Scientist: The target is a GntR-type helix-turn-helix domain protein from Streptomycetaceae, and the binder is a nanobody, numbered sequentially along its chain.

Target: MNIDRSVPVWPQVADELRRRLDAGRYAAGERFPGTVDIAAEFKVSQSTAQKAVVALRKEGLLYTVLGQGSFVAEK

Starting binder: EVQLVESGGGLVQPGRSLTLSCAASGFISSIEQMGWYRQAPGKQRELVAAIFARGTPYADSVKGRFTISRDNAKNSIYLQMNSLRPEDTALYYCAATPEDSVTSAYWGQGTQVTVSS

Folding the sequences together gives this model.
């Protein structure tokens, strides 16, 4: 994955994760990758990964279970 | 900062009901998601129910018996707990997730619910 670092990075991460969710790669109720794993995969900071996940949560695609991570929302 | 205050816990017999309340105060514009968690002795804290943008996930063990609701005018959430069972005995926590984080949270002090004959 190529990230254009001359513009904000977190929306690009969010867009790719959204495409994965839309493609059905995760079942409803399934644990979504954590910010540490996302940061490692996309080679971005944890704060960037967190911004991407927060955006997906605001869109209703994910929800947070404190202490356990993010989960895929039911449709 | 945000403060959360729970109320409504107590000792009840199996089959009875309780309503928990959680009032948020302080910098509440920073809150994205609110919910109820519980921790029984010797167990990990678990989600009971949460309210987020387009959903209200429930733990499987409480579906059909518990209902989460929100009163935005009072900055409060509620947990209606019906058909209580001894296994619902736990310390119940209100939690709020900031809109800009998935790992940070505000926690209440907890309210004890004990279901026993």
């Amino acid at each position: 994955m190529n990230i254009d670092r001359s513009v904000p990075v977190w929306p690009q991460v969010a867009d790719e994760l959204r495409r994965r969710l839309d493609a059905g790669r995760y079942a409803a109720g399934e644990r979504f990758p954590g910010t540490v794993d996302i940061a490692a995969e996309f080679k971005v900071s944890q704060s960037t990964a967190q911004k991407a996940v927060v955006a997906l949560r605001k869109e209703g695609l994910l929800y947070t279970v404190l202490g356990q991570g993010s989960f895929v929302a039911e449709k | 900062e945000v403060q959360l205050v729970e109320s409504g816990g107590g000792l009840v017999q199996p089959g009875r009901s309780l309503t928990l309340s959680c009032a948020a105060s302080g910098f509440i514009s920073s809150i994205e998601q609110m919910g109820w968690y519980r921790q029984a002795p010797g167990k990990q804290r678990e989600l009971v129910a949460a309210i987020f943008a387009r959903g209200t996930p429930y733990a499987d063990s409480v579906k059909g018996r518990f209902t989460i609701s929100r009163d935005n005018a009072k900055n409060s959430i509620y947990l209606q707990m019906n058909s209580l069972r001894p296994e619902d005995t736990a310390l119940y926590y209100c939690a709020a997730t900031p809109e800009d984080s998935v790992t940070s949270a505000y926690w209440g002090q907890g309210t004890q619910v004990t279901v026993s004959s």

Where do they meet?

Colleague: At the target's helix around Gln50 to Lys58 and the neighbouring stretch from Tyr63 to Leu66. All structures and binding changes here are computed, not measured. Each candidate is compared with the template, the best design so far.

Scientist: I'm deciding whether to order E99A. Does it bind better or worse?

Colleague: Neither, it's predicted to be about the same. CDR3's Glu99 gives up a salt bridge to target Lys58, while alanine's backbone hydrogen-bonds to target Arg57. Binder Glu32 gains a bond to Lys58's backbone, perhaps compensating.

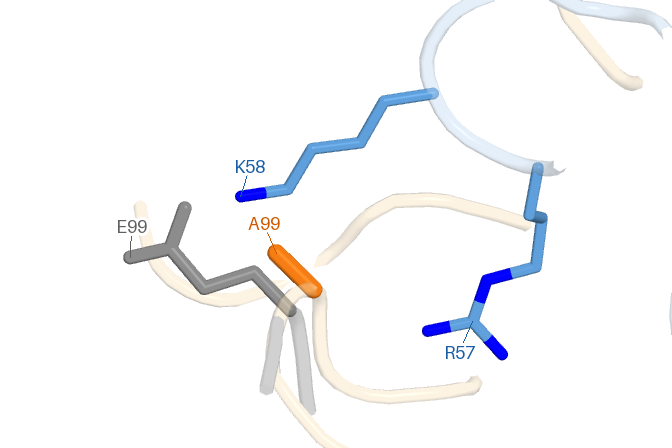
E99A near target Arg57 and Lys58, with the old side chain gray, the new one orange and target residues blue. These views use one predicted model apiece and draw its polar contacts as dashes; only those that persist from model to model count as bonds in the text.

Scientist: Would you expect T97A+D100S to help?

Colleague: No, it should hinder engagement. In the template's CDR3, Thr97 grazes target Arg57 and Leu66, and Asp100's backbone bonds to target Gln50. The candidate can't be placed reliably, and neither mutation can be singled out.

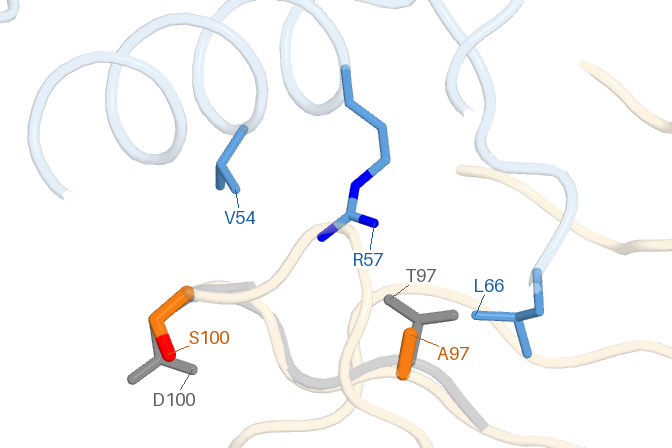
T97A+D100S overlaid on the template's pose, with target Val54, Arg57 and Leu66.

Scientist: Rate S101T as a modification.

Colleague: Neutral, by prediction. Threonine keeps this CDR3 position's backbone bond to target Arg57 and adds a hydrogen bond to target Gln50. Extra polar contacts needn't pay, since they replace bonds to water.

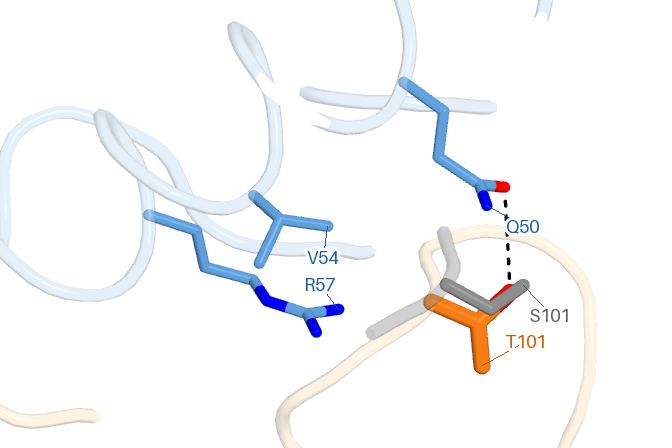
S101T with target Gln50, Val54 and Arg57.

Scientist: Imagine the template with E32R+D100P. How would affinity compare?

Colleague: Predicted affinity is lower, with no dependable pose. CDR1's Glu32 lay against target Arg57, so arginine might be repelled. Proline might also distort the backbone through which binder Asp100 reached target Gln50.

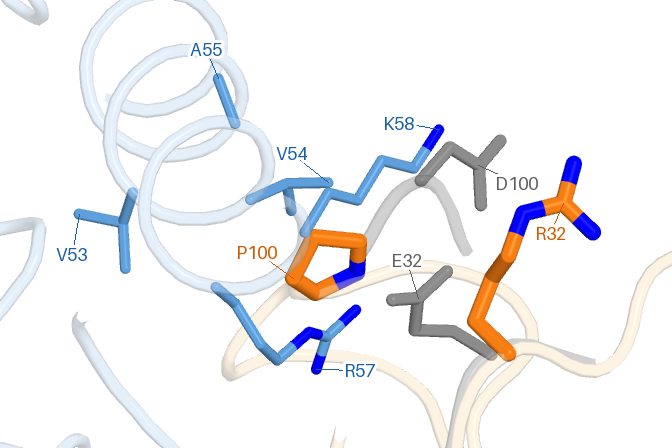
E32R+D100P overlaid on the template's pose, with target Val53, Val54, Ala55, Arg57 and Lys58.

Scientist: Does E32N retain, exceed or fall short of the template's binding?

Colleague: It exceeds it in the prediction and becomes the template. Asparagine only brushes target Arg57 and Lys58, but binder Thr97 now rests against target Thr64, and binder Glu99 against Lys58. A shorter, neutral residue may let CDR3 settle closer.

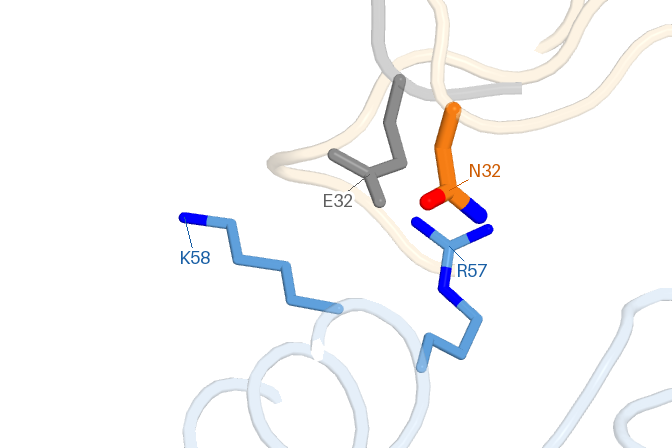
E32N with target Arg57 and Lys58.

Scientist: True or false: F52N would outperform the template.

Colleague: False, it's predicted to do far worse. CDR2's Phe52 covers target Gly60, Tyr63 and Ala73. The candidate's placement is uncertain, but a small polar amide probably can't replace a ring on that largely nonpolar patch.

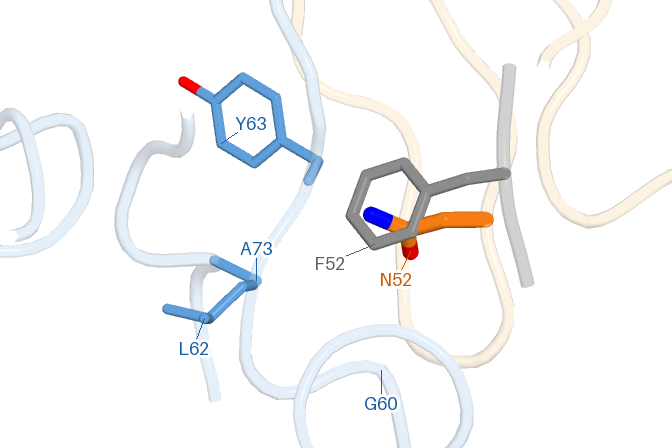
F52N with target Gly60, Leu62, Tyr63 and Ala73.

Scientist: If I order V102D, should I expect better or worse binding?

Colleague: Worse; computed binding drops. CDR3's Val102 sits against target Gln50 and Val53. Aspartate instead forms a salt bridge with target Arg57, which loses its bond to binder Pro98's backbone. Even with polar contacts gained elsewhere, the bridge apparently doesn't repay the lost packing.

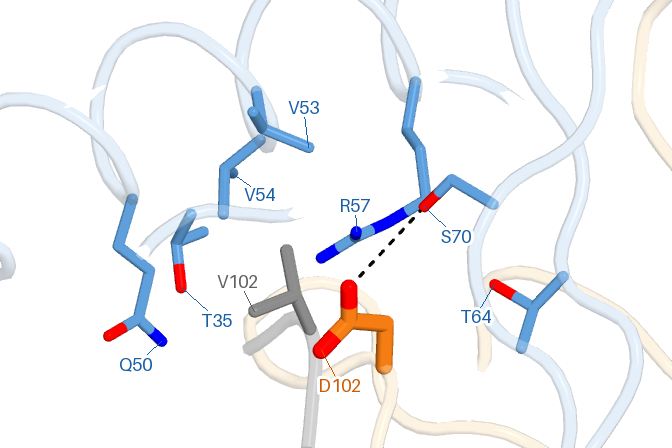
V102D with target residues including Gln50, Val53 and Arg57.

Scientist: Would P57V help the binder engage?

Colleague: Yes, it's expected to help, and it joins the template. Proline and valine at this CDR2 position both lean on target Tyr63, so the contacts don't explain the gain.

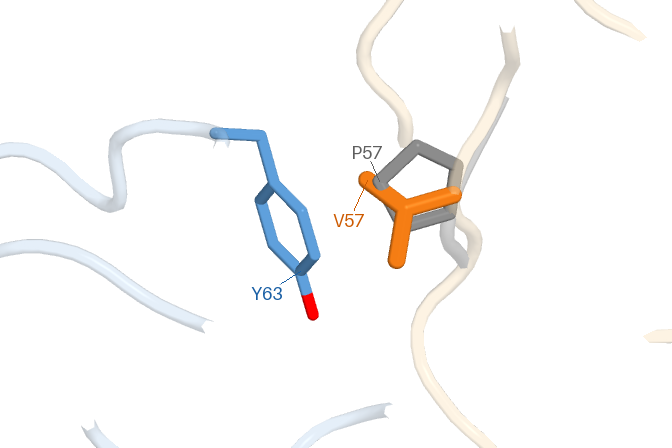
P57V with target Tyr63.

Scientist: How do you rate E99V+S101E?

Colleague: Most likely neutral, as modelled. Binder Val99 meets target Val54 as well as Lys58, while binder Glu101 hydrogen-bonds to target Thr35 and pairs with target Arg57's charge. Binder Thr97, Pro98 and Val102 lose contacts, which may cancel those gains.

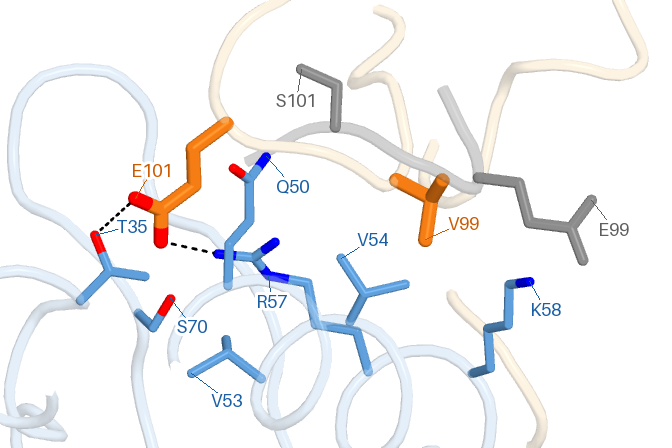
E99V+S101E with target residues including Thr35, Val54, Arg57 and Lys58.

Scientist: Suppose the only mutation is N32P. What happens to affinity?

Colleague: It's predicted to fall. Proline still skims target Arg57, but binder Thr97 loses its packing against target Thr64 and Leu66. A stiffer CDR1 may disturb the neighbouring CDR3.

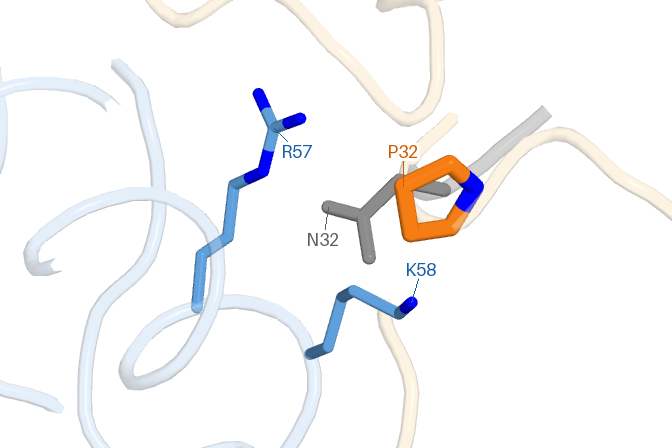
N32P with target Arg57 and Lys58.

Scientist: Does A53K match, beat or trail the template?

Colleague: It matches it in predicted binding. CDR2's Ala53 lies loosely beside target Arg57, Lys58 and Gly60. Lysine reaches target Glu59 but forms no salt bridge, so this position seems peripheral.

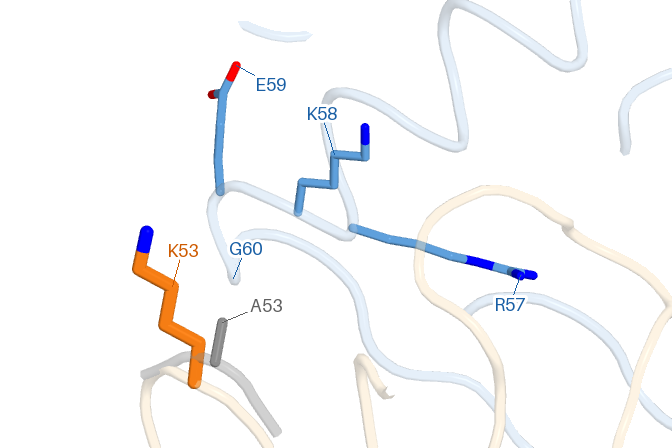
A53K with target Arg57, Lys58, Glu59 and Gly60.

Scientist: True or false: D100F would come out ahead.

Colleague: False, the two are predicted to tie. Aspartate and phenylalanine both make only glancing contact with target Gln50 and Val54, so the ring presumably buries little surface.

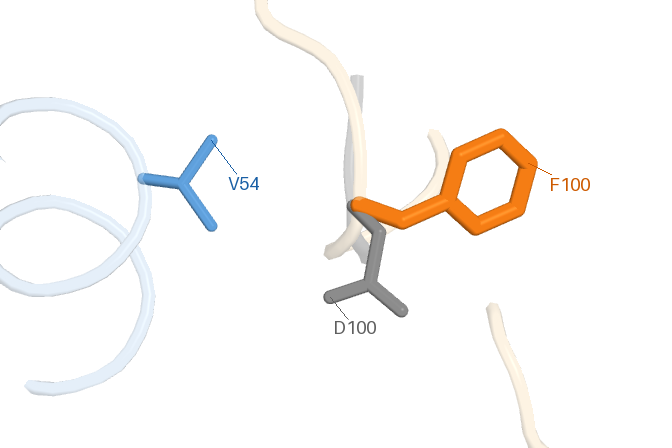
D100F with target Val54.

Scientist: I'm considering ordering V57W. Better or worse?

Colleague: Far worse; predicted binding drops sharply. Valine fitted against target Tyr63, whereas tryptophan yields no trustworthy pose. Its bulk may be more than the space allows.

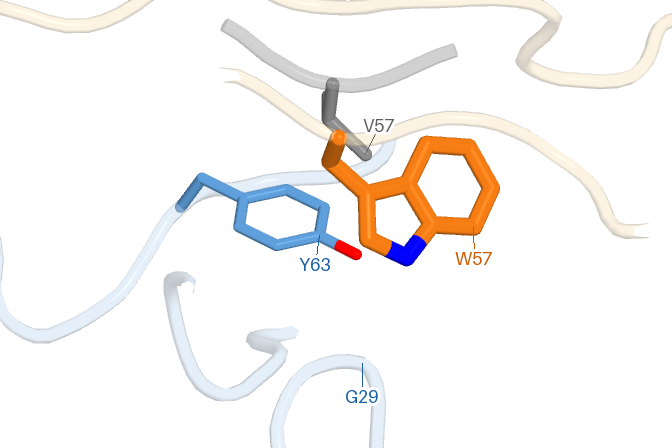
V57W with target Gly29 and Tyr63.

Scientist: Would you expect F52A+V102Q to help?

Colleague: No, I'd expect it to hinder engagement severely. It removes the ring covering target Gly60, Tyr63 and Ala73, and the valine beside target Gln50 and Val53. No reliable pose emerges. F52N makes the ring's loss a suspect, though this pair doesn't isolate it.

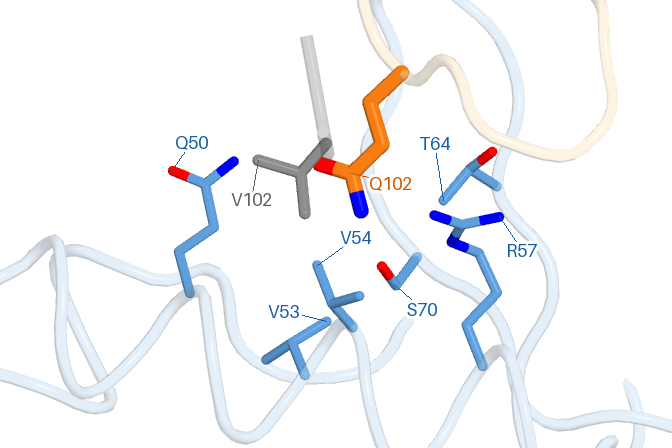
V102Q with target residues including Gln50, Val53 and Thr64.

Scientist: Rate E99P+A105G.

Colleague: Beneficial, by prediction, and both enter the template. In CDR3, Pro99 nestles against target Val54 as well as Lys58 and bonds through its backbone to target Arg57, while Gly105 largely releases target Leu66. Binder Pro98 and Ser101 lose their bonds to Arg57. Binder Val102 trades target Gln50 for Thr64 and a backbone-to-backbone bond with target Gly67. The loop seems to reseat, but neither mutation earns the credit alone.

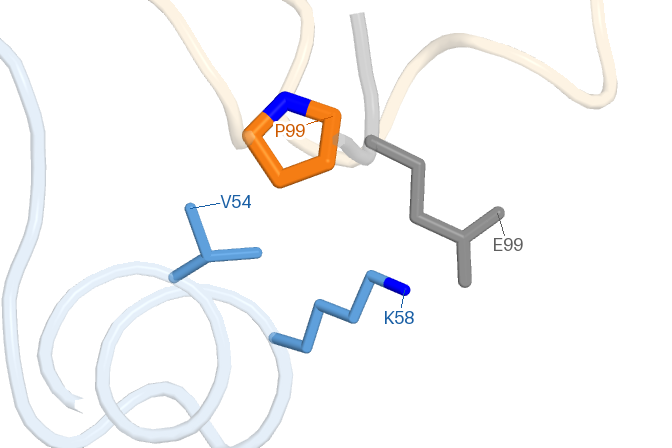
E99P with target Val54 and Lys58.

Scientist: Imagine Q33V on that template. How does affinity compare?

Colleague: Computed affinity is far lower. CDR1's Gln33 lies against target Thr64 and hydrogen-bonds to its backbone. Valine's side chain can't make that bond and hardly reaches. Binder Tyr37 also loses its packing on target Leu66, suggesting glutamine anchors this stretch.

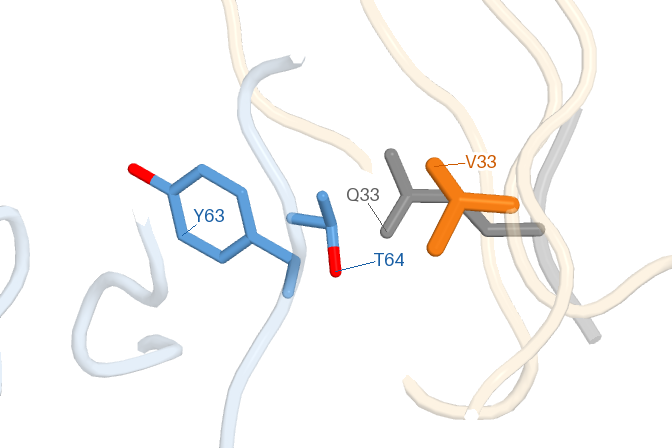
Q33V with target Tyr63 and Thr64.

Scientist: Does N32E+P99F retain, exceed or fall short of the template's binding?

Colleague: It's predicted to fall short. Glutamate swaps binder Asn32's bond to target Arg57's backbone for a salt bridge with that arginine. Phenylalanine keeps target Lys58 but loses the packing on target Val54, and binder Val102's bond to target Gly67 disappears. Glutamate trailed asparagine earlier too, but either mutation could contribute.

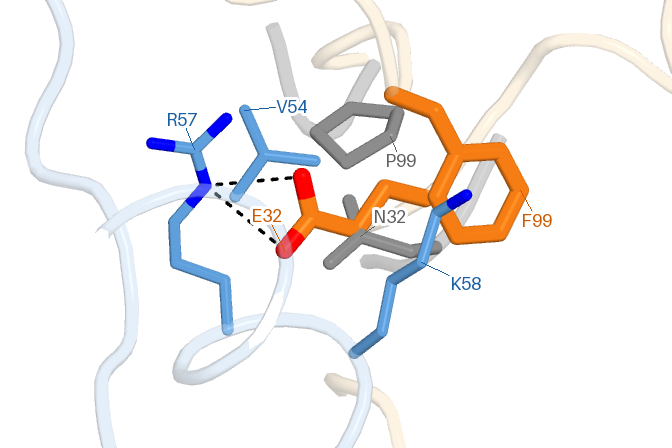
N32E+P99F with target Val54, Arg57 and Lys58.

Scientist: Which design ranks highest overall?

Colleague: The one carrying E32N+P57V+E99P+A105G, predicted to bind far better than the start, with a confidently modelled interface.

Its sequence: EVQLVESGGGLVQPGRSLTLSCAASGFISSINQMGWYRQAPGKQRELVAAIFARGTVYADSVKGRFTISRDNAKNSIYLQMNSLRPEDTALYYCAATPPDSVTSGYWGQGTQVTVSS

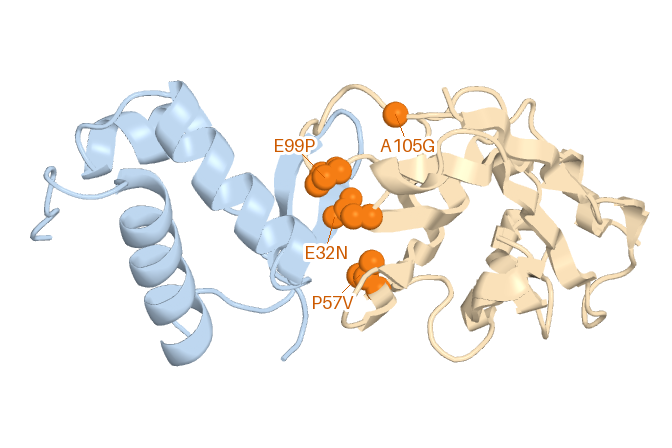
The whole final complex, target pale blue and binder pale orange, with side chains that differ from the start as orange spheres.

Scientist: So what does this target want from a binder?

Colleague: The predictions favor fitted nonpolar packing and hydrogen bonds involving backbone. Around target Tyr63, that means the binder's aromatic Phe52 and compact Val57. Binder Gln33 supplies an amide long enough to reach target Thr64's backbone. Framework Tyr37, Leu47 and Trp107 cover target Val65 and Leu66, though no candidate varies them.

Toward the helix, they favor a small neutral amide at binder position 32, nonpolar Val102, and Pro99 together with Gly105. Binder positions 53, 100 and 101 tolerate the single mutations tried. Avoid removing the ring at 52, crowding 57, shortening 33, putting proline at 32, or trading Val102's packing for a salt bridge.